Nanobody variants against a GNAT family N-acetyltransferase from Bacillales

The target is a GNAT family N-acetyltransferase from Bacillales, and the sequence modelled here may be one domain of it. Enzymes of this family typically transfer an acetyl group from acetyl-coenzyme A to a substrate. Both chains are numbered sequentially from their first residue, so the nanobody positions do not follow an antibody numbering scheme.

Target sequence: MKNDETYILAIFDKNNQHIGMIDLVTIRRGIFQWGECGYFIHNQFWRNGYAYEALRKTLYIADKELEFHRLESHVNLDNDPSIKLLQKSGFEYECTRKNFIYEFEQWTDNHIYYINFDDNNNQQN

Starting nanobody sequence: QVQLVESGGGLVQAGGSLRLSCAASGSIGSINYKGWYRQAPGKERELVAAISSRGRTDYADSVKGRFTISRDNAKNTVYLQMNSLKPEDTAVYYCNFWRLSPEGQIYLGQDYWGKGTPVTVSS

Predicted structure:
Amino acid sequence: MKNDETYILAIFDKNNQHIGMIDLVTIRRGIFQWGECGYFIHNQFWRNGYAYEALRKTLYIADKELEFHRLESHVNLDNDPSIKLLQKSGFEYECTRKNFIYEFEQWTDNHIYYINFDDNNNQQN
Amino acid sequence: QVQLVESGGGLVQAGGSLRLSCAASGSIGSINYKGWYRQAPGKERELVAAISSRGRTDYADSVKGRFTISRDNAKNTVYLQMNSLKPEDTAVYYCNFWRLSPEGQIYLGQDYWGKGTPVTVSS
Repeated sequence: MKNDETYILAIFDKNNQHIGMIDLVTIRRGIFQWGECGYFIHNQFWRNGYAYEALRKTLYIADKELEFHRLESHVNLDNDPSIKLLQKSGFEYECTRKNFIYEFEQWTDNHIYYINFDDNNNQQN
Repeated sequence: QVQLVESGGGLVQAGGSLRLSCAASGSIGSINYKGWYRQAPGKERELVAAISSRGRTDYADSVKGRFTISRDNAKNTVYLQMNSLKPEDTAVYYCNFWRLSPEGQIYLGQDYWGKGTPVTVSS
């Protein structure tokens, strides 16, 4: 039973080896139904399509199980692998926020990618 | 071991109907995703219809109002009723099942796929 503050989704391959995780954080309910999606995939698993499959399944969970309206992902400007993954998964570029996140001993610029789920896909029976 | 067997494909004239079935041999549990995909020659495989473990349905825009997905959990079977068929619906149709884990686990490469059933819609 999660308290709807953070979701951490462990990722396993077909041999049940732990290969990374996806988290859903910064959750805002009520009139927003927003979340932020982040992920960590161990380096040796990046080029096997695992990140894409994991993100697509996470999007299904976020949409159909958790009933989010919108997810964002915030990526450093030079993170081409993540940008390609987000675009392939249906995220759209929205804007670049300057000095947005503190990391690498400085405030960094970040691209904001988003996906809004179709409200028809989120309706209850 | 779970095996998926599609049936119900064939040749049909435009405007006609077909009903596809996909039966699972073995236990798939109560929490799963069931869907139909199709792949026309030279094109990528695309989602046609899906039904979640809670009974929520999703359809590609190109088939909304014409196709209906349904299931029979007692028989581990999913159906696709295809009405008002068009030549553009010509493809090999595949069923796909996978585990959905709300407990915070994602399983990669553990989807079940059928071998496909061809559907040809003639004008």

The site on the target combines a helical face, a strand and some loops. The helical residues include Lys57, Tyr60, Ile61, Lys64 and Glu65, with Tyr50, Glu53 and Ala54 nearby. The strand runs from Ile8 to Phe12 and offers both greasy side chains and backbone hydrogen bonds. Loop residues such as Asp13, Lys14 and Asn16 lie at the edge.

In the starting model, the binder's CDR3 does most of the work. Its Gly104, Ile106 and Leu108 hydrogen-bond through their backbones to the target strand, while Trp98 and Leu100 cover the helix. From the other loops, Tyr33 in CDR1 meets the target's Tyr60, and Arg54 in CDR2 pairs with Glu65. The structures and the gains, losses and ties described below are all computed estimates, not measurements.

The first variant carries G104T. Gly104 sits in CDR3 and makes a backbone-to-backbone hydrogen bond with the target's Ala10. The G104T variant is predicted to lose affinity for the target, so the current lead stays as it is. The model gives no reliable placement for Thr104, so its contacts cannot be read. A likely reason is size: threonine brings a side chain to a place where glycine has none.

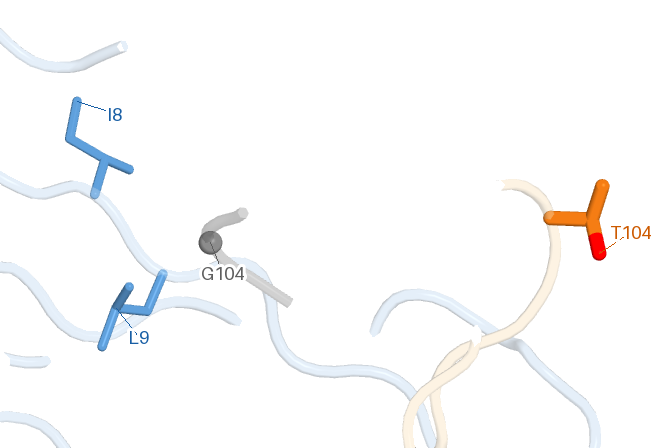
Close-up of G104T laid onto the earlier design's pose, with the old side chain in gray, the new one in orange and the target's Ile8 and Leu9 in blue. Each close-up shows one of several predicted models, with close polar atoms joined by dashes; some don't hold up in repeat predictions, and the text doesn't count them.

The next variant pairs two substitutions, Y33F in CDR1 and Q105E in CDR3. Tyr33 lies against the target's Tyr60, and Gln105 against its Phe12. Introduced into this binder, the pair is a predicted improvement for binding, and the double variant becomes the current lead. Phe33 and Glu105 keep the same partners as the residues they replace. Elsewhere, the binder's Arg54 gains a salt bridge with the target's Glu67 and Ile106 reaches Ile11, while Leu108 gives up Ile19. Phenylalanine keeps the aromatic ring and drops a polar hydroxyl, which may suit contact with another ring, but the two substitutions arrive together and neither can be credited.

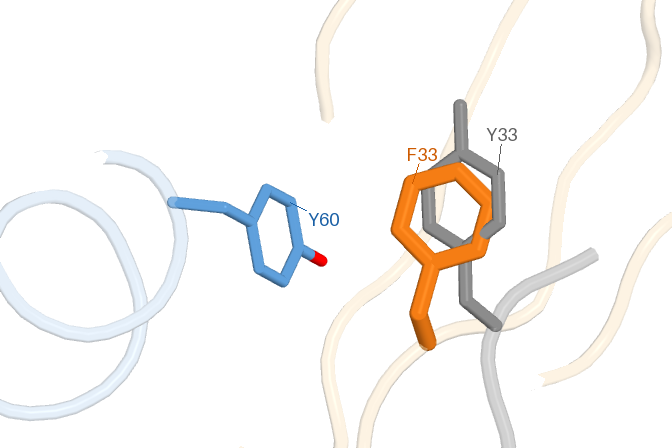
Close-up of Y33F beside the target's Tyr60.

F33G now removes the ring at position 33, which in the current lead rests on the target's Tyr60. With F33G, the binder may well bind the target far less avidly, by prediction, and the current lead is retained. Gly33 has no dependable modelled position. The probable cause is simple: glycine has no side chain with which to cover Tyr60.

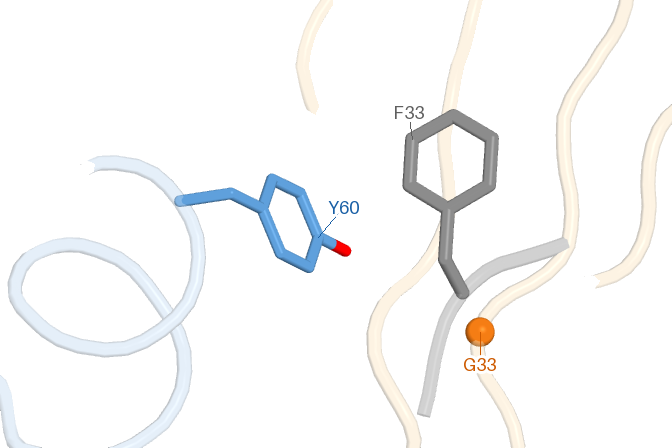
Close-up of F33G laid onto the earlier design's pose, with the target's Tyr60.

F33N tries a small polar side chain at the same CDR1 position, again in place of the ring on the target's Tyr60. In the model, F33N renders the binder much less sticky toward the target, and the current lead does not change. Asn33 cannot be placed with confidence either. Asparagine is polar and lacks an aromatic ring, so it is probably a poor substitute beside Tyr60.

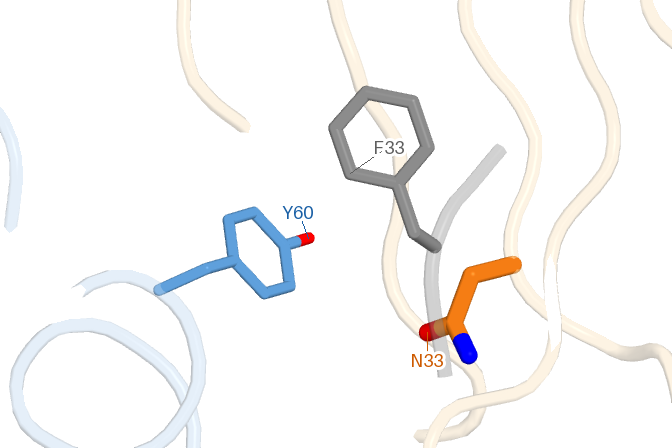
Close-up of F33N with the target's Tyr60.

A50L moves to CDR2, where Ala50 has no steady contact with the target. The A50L variant is predicted to gain a large amount of affinity for the target, and it becomes the current lead. Leu50 now packs against the target's Tyr60. Around it, the binder's Ile31 reaches Glu65, Phe33 reaches Lys64 and Leu100 reaches Leu9. The larger hydrophobic side chain probably fills space beside Tyr60 that alanine leaves open.

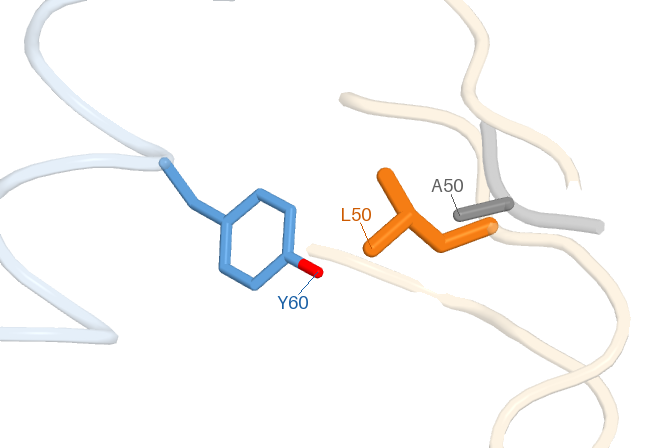
Close-up of A50L with the target's Tyr60.

I106L exchanges one greasy CDR3 residue for another of the same size. Ile106 packs on the target's Leu9, Ile11 and Lys57, and its backbone hydrogen-bonds with the backbones of Ala10 and Phe12. Introduced into this binder, I106L is a predicted improvement for binding, and it is carried forward in the current lead. Leu106 keeps both backbone hydrogen bonds and the packing on Ile11 and Lys57, but no longer contacts Leu9. The contacts alone do not explain the gain; the different branching of leucine may fit this spot better.

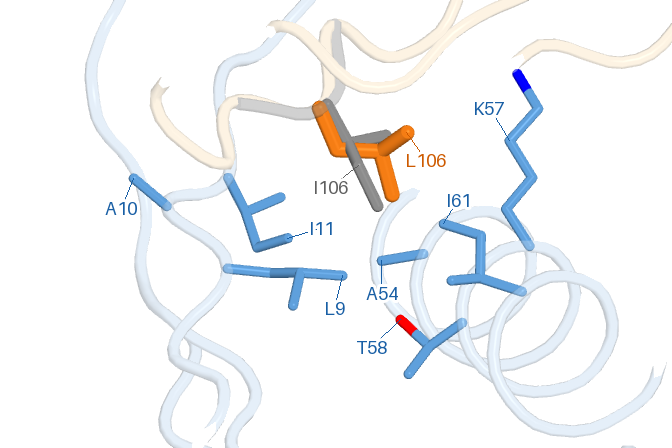
Close-up of I106L with the target's Leu9, Ala10, Ile11, Ala54, Lys57, Thr58 and Ile61.

Another double variant combines Y59L and G104P. Tyr59, in CDR2, only grazes the target's Gln124, whereas Gly104 holds its backbone hydrogen bond with Ala10. With Y59L and G104P together, the binder may well bind the target far less avidly, by prediction, and the current lead stays. Neither new residue has a trustworthy pose. Proline is bulkier and more rigid than glycine, which may disturb the CDR3 backbone, but the test does not separate the two substitutions.

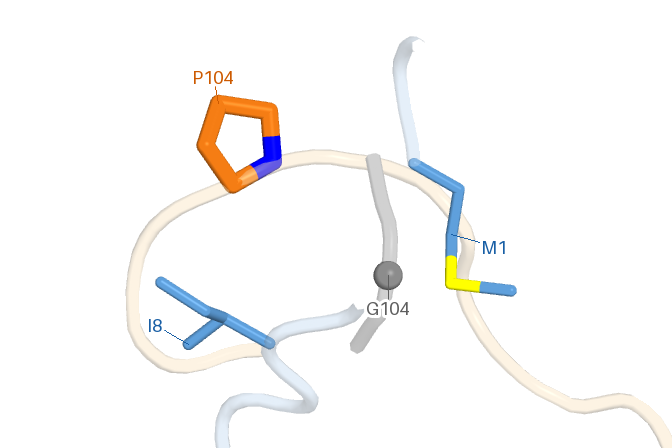
Close-up of G104P laid onto the earlier design's pose, with the target's Met1 and Ile8.

I51T and Q110W are also tried together. Ile51, in CDR2, packs on the target's Gln124. Gln110, in CDR3, hydrogen-bonds through its side chain to the backbone of Asp13 and to Asn16, and lies against Lys14. In the model, the pair renders the binder much less sticky toward the target, and the current lead is kept. Thr51 has no steady contact. Trp110 hydrogen-bonds to the backbone of Lys14 and packs on that residue, but the links to Asp13 and Asn16 are gone. The binder's Ser52 picks up contacts with Lys64, while Tyr107 loses Asn16. The smaller, more polar Thr51 and the bulky Trp110 may each contribute to the loss, in shares that remain unknown.

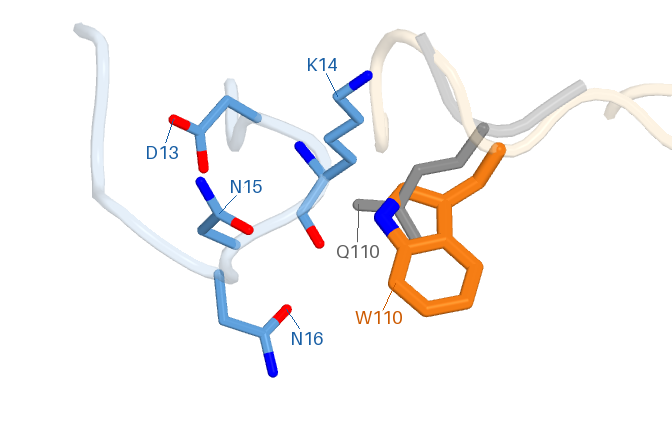
Close-up of Q110W with the target's Asp13, Lys14, Asn15 and Asn16.

W98Q replaces the large CDR3 ring that packs on the target's Lys57, Tyr60 and Ile61. The W98Q variant is predicted to lose a great deal of affinity for the target, so the current lead remains. Gln98 has no reliable placement. Glutamine is smaller and polar, and probably cannot replace the broad aromatic surface of tryptophan.

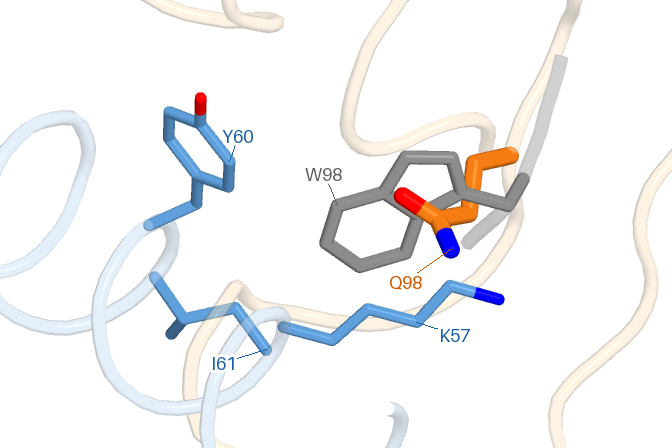
Close-up of W98Q laid onto the earlier design's pose, with the target's Lys57, Tyr60 and Ile61.

F33I returns to CDR1 with a side chain that is greasy but not aromatic. In the current lead, Phe33 touches the target's Tyr60, Ile61, Lys64 and Glu65. Introduced into this binder, F33I is a large predicted setback for binding, and it is not adopted. Ile33 makes only a faint contact with Glu65, and the backbone hydrogen bond from the binder's Arg54 to Glu65 disappears. Hydrophobic character alone does not seem to be enough here; the flat ring appears to matter.

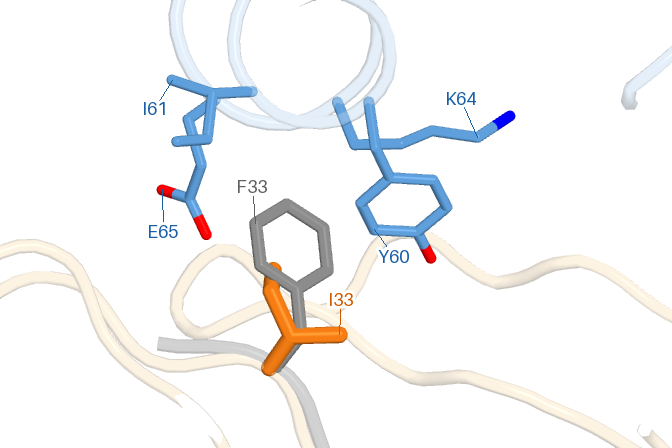
Close-up of F33I with the target's Tyr60, Ile61, Lys64 and Glu65.

S52D adds a negative charge in CDR2, where Ser52 hydrogen-bonds to the target's Glu65 and packs on it. With S52D, the binder may well bind the target far less avidly, by prediction, and the current lead is unchanged. Asp52 is not confidently placed. Aspartate and glutamate carry like charges, so repulsion from Glu65 is the likely problem.

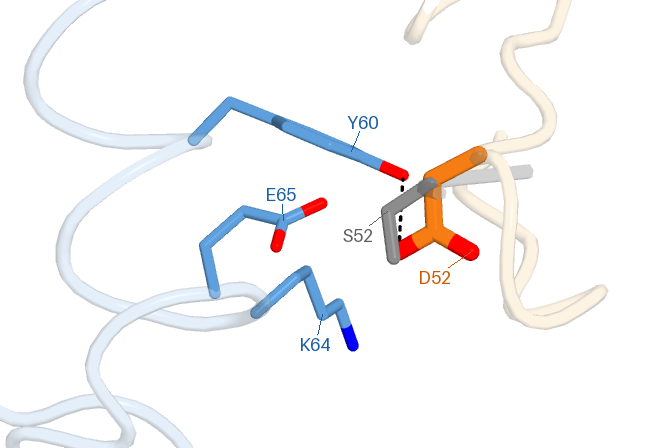
Close-up of S52D with the target's Tyr60, Lys64 and Glu65.

L50D and W98E put acidic residues at two greasy positions at once. Leu50 packs on the target's Tyr60, and Trp98 on Lys57, Tyr60 and Ile61. In the model, this pair renders the binder much less sticky toward the target, and the current lead holds its place. Glu98 does form a salt bridge with Lys57, and the binder's Asp58 forms one with Lys64. However, the pose shifts, Asp50 has only a slight contact with Tyr60, Ile31 loses Glu65, and Phe33 loses Ile61 and Lys64. The new charge pairs probably do not repay the lost hydrophobic cover, though the two substitutions cannot be judged separately.

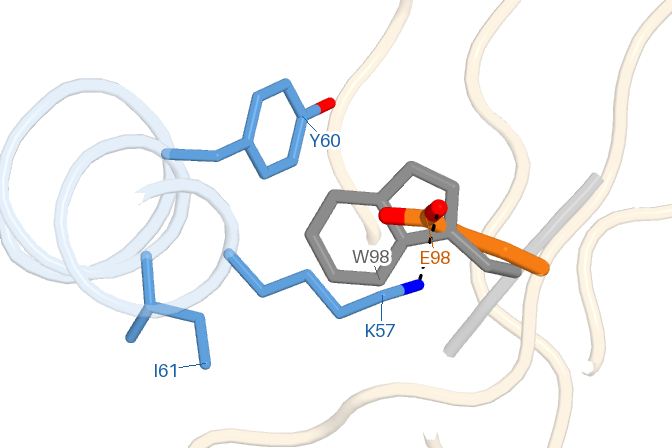
Close-up of W98E with the target's Lys57, Tyr60 and Ile61.

L108Y enlarges a CDR3 side chain that packs on the target's Ile11, Tyr50, Glu53 and Ala54, while its backbone hydrogen-bonds with the backbones of Phe12 and Lys14. The L108Y variant is predicted to lose a great deal of affinity for the target, and the current lead stands. Tyr108 has no dependable pose. Tyrosine is larger than leucine and carries a polar hydroxyl, so it may fit poorly among these neighbors.

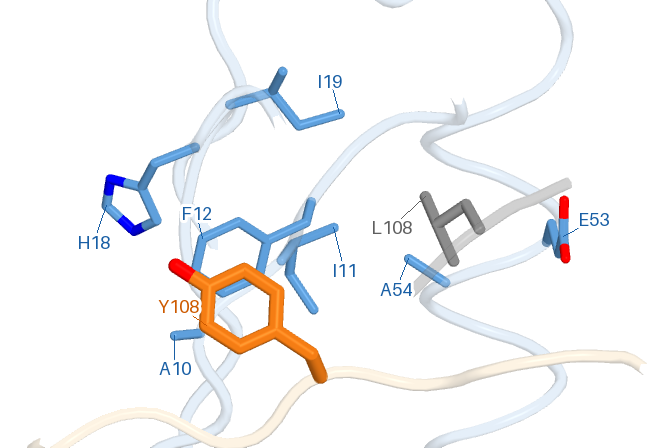
Close-up of L108Y laid onto the earlier design's pose, with the target's Ala10, Ile11, Phe12, His18, Ile19, Glu53 and Ala54.

G109L adds a greasy side chain next door, where Gly109 makes a backbone hydrogen bond to the target's Glu53. Introduced into this binder, G109L is a large predicted setback for binding, and the current lead is kept. Leu109 packs on Ile11 and Ala54 and takes up a backbone hydrogen bond with Ala10, but the bond to Glu53 is lost. Gly104 also loses its bond with Ala10, Leu106 its packing on Ile11, and Tyr107 its contact with Asn16. The added bulk probably displaces neighboring CDR3 residues from their places.

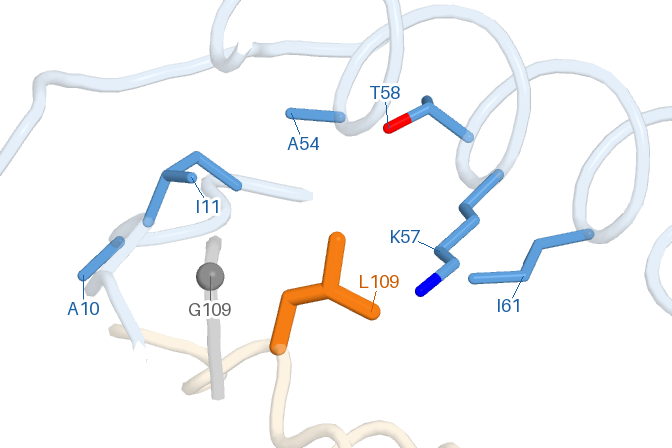
Close-up of G109L with the old binder laid onto the new pose, and the target's Ala10, Ile11, Ala54, Lys57, Thr58 and Ile61.

R56H changes a CDR2 residue that packs on the target's Lys64, forms a salt bridge with Glu67 and hydrogen-bonds to the backbone of Asn120. With R56H, the binder may well bind the target just as before, by prediction, so the current lead is left as it is. His56 still packs on Lys64 and hydrogen-bonds to Glu67, but the bond to Asn120 is absent. Ser52 gains a hydrogen bond to the backbone of Lys64, and Leu100 loses Met1. Histidine can still offer Glu67 a polar partner, which may be why little changes.

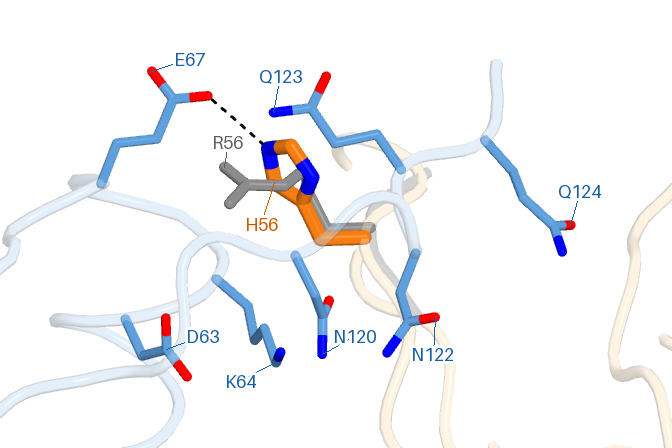
Close-up of R56H with the target's Asp63, Lys64, Glu67, Asn120, Asn122, Gln123 and Gln124.

The overall best design is therefore the lead carrying Y33F, A50L, Q105E and I106L, predicted to bind far better than the starting nanobody.

Final nanobody sequence: QVQLVESGGGLVQAGGSLRLSCAASGSIGSINFKGWYRQAPGKERELVALISSRGRTDYADSVKGRFTISRDNAKNTVYLQMNSLKPEDTAVYYCNFWRLSPEGELYLGQDYWGKGTPVTVSS

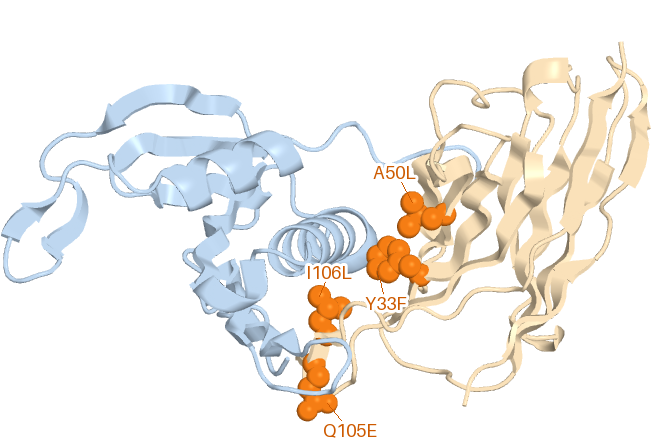
The whole final complex, with the target in pale blue, the binder in pale orange and the side chains that differ from the start as orange spheres.

Taken together, the predictions favor a binder that covers the target's Tyr60 with greasy and aromatic side chains. Position 33 wants an aromatic ring: glycine, asparagine and isoleucine all fare much worse than phenylalanine, although the choice between phenylalanine and tyrosine is never tested alone. Position 50 favors leucine over alanine, and position 98 favors tryptophan over glutamine. Acidic residues at 50 and 98 fail as a pair, so their separate costs stay open.

Along the target strand, the predictions favor leucine at 106 and 108, with glycine at 104 and 109, where added side chains appear to disturb the fit. The evidence at 104 is clearest for threonine, since proline is tried only alongside Y59L. Near Glu65, a small polar serine at 52 is preferred to a negative charge. Position 56 is more tolerant, accepting arginine or histidine opposite Glu67. The value of Glu105 remains unresolved, as do the separate roles of Ile51 and Gln110. What to avoid is polar or undersized replacements over Tyr60, extra bulk at the CDR3 glycines, and acidic groups facing Glu65.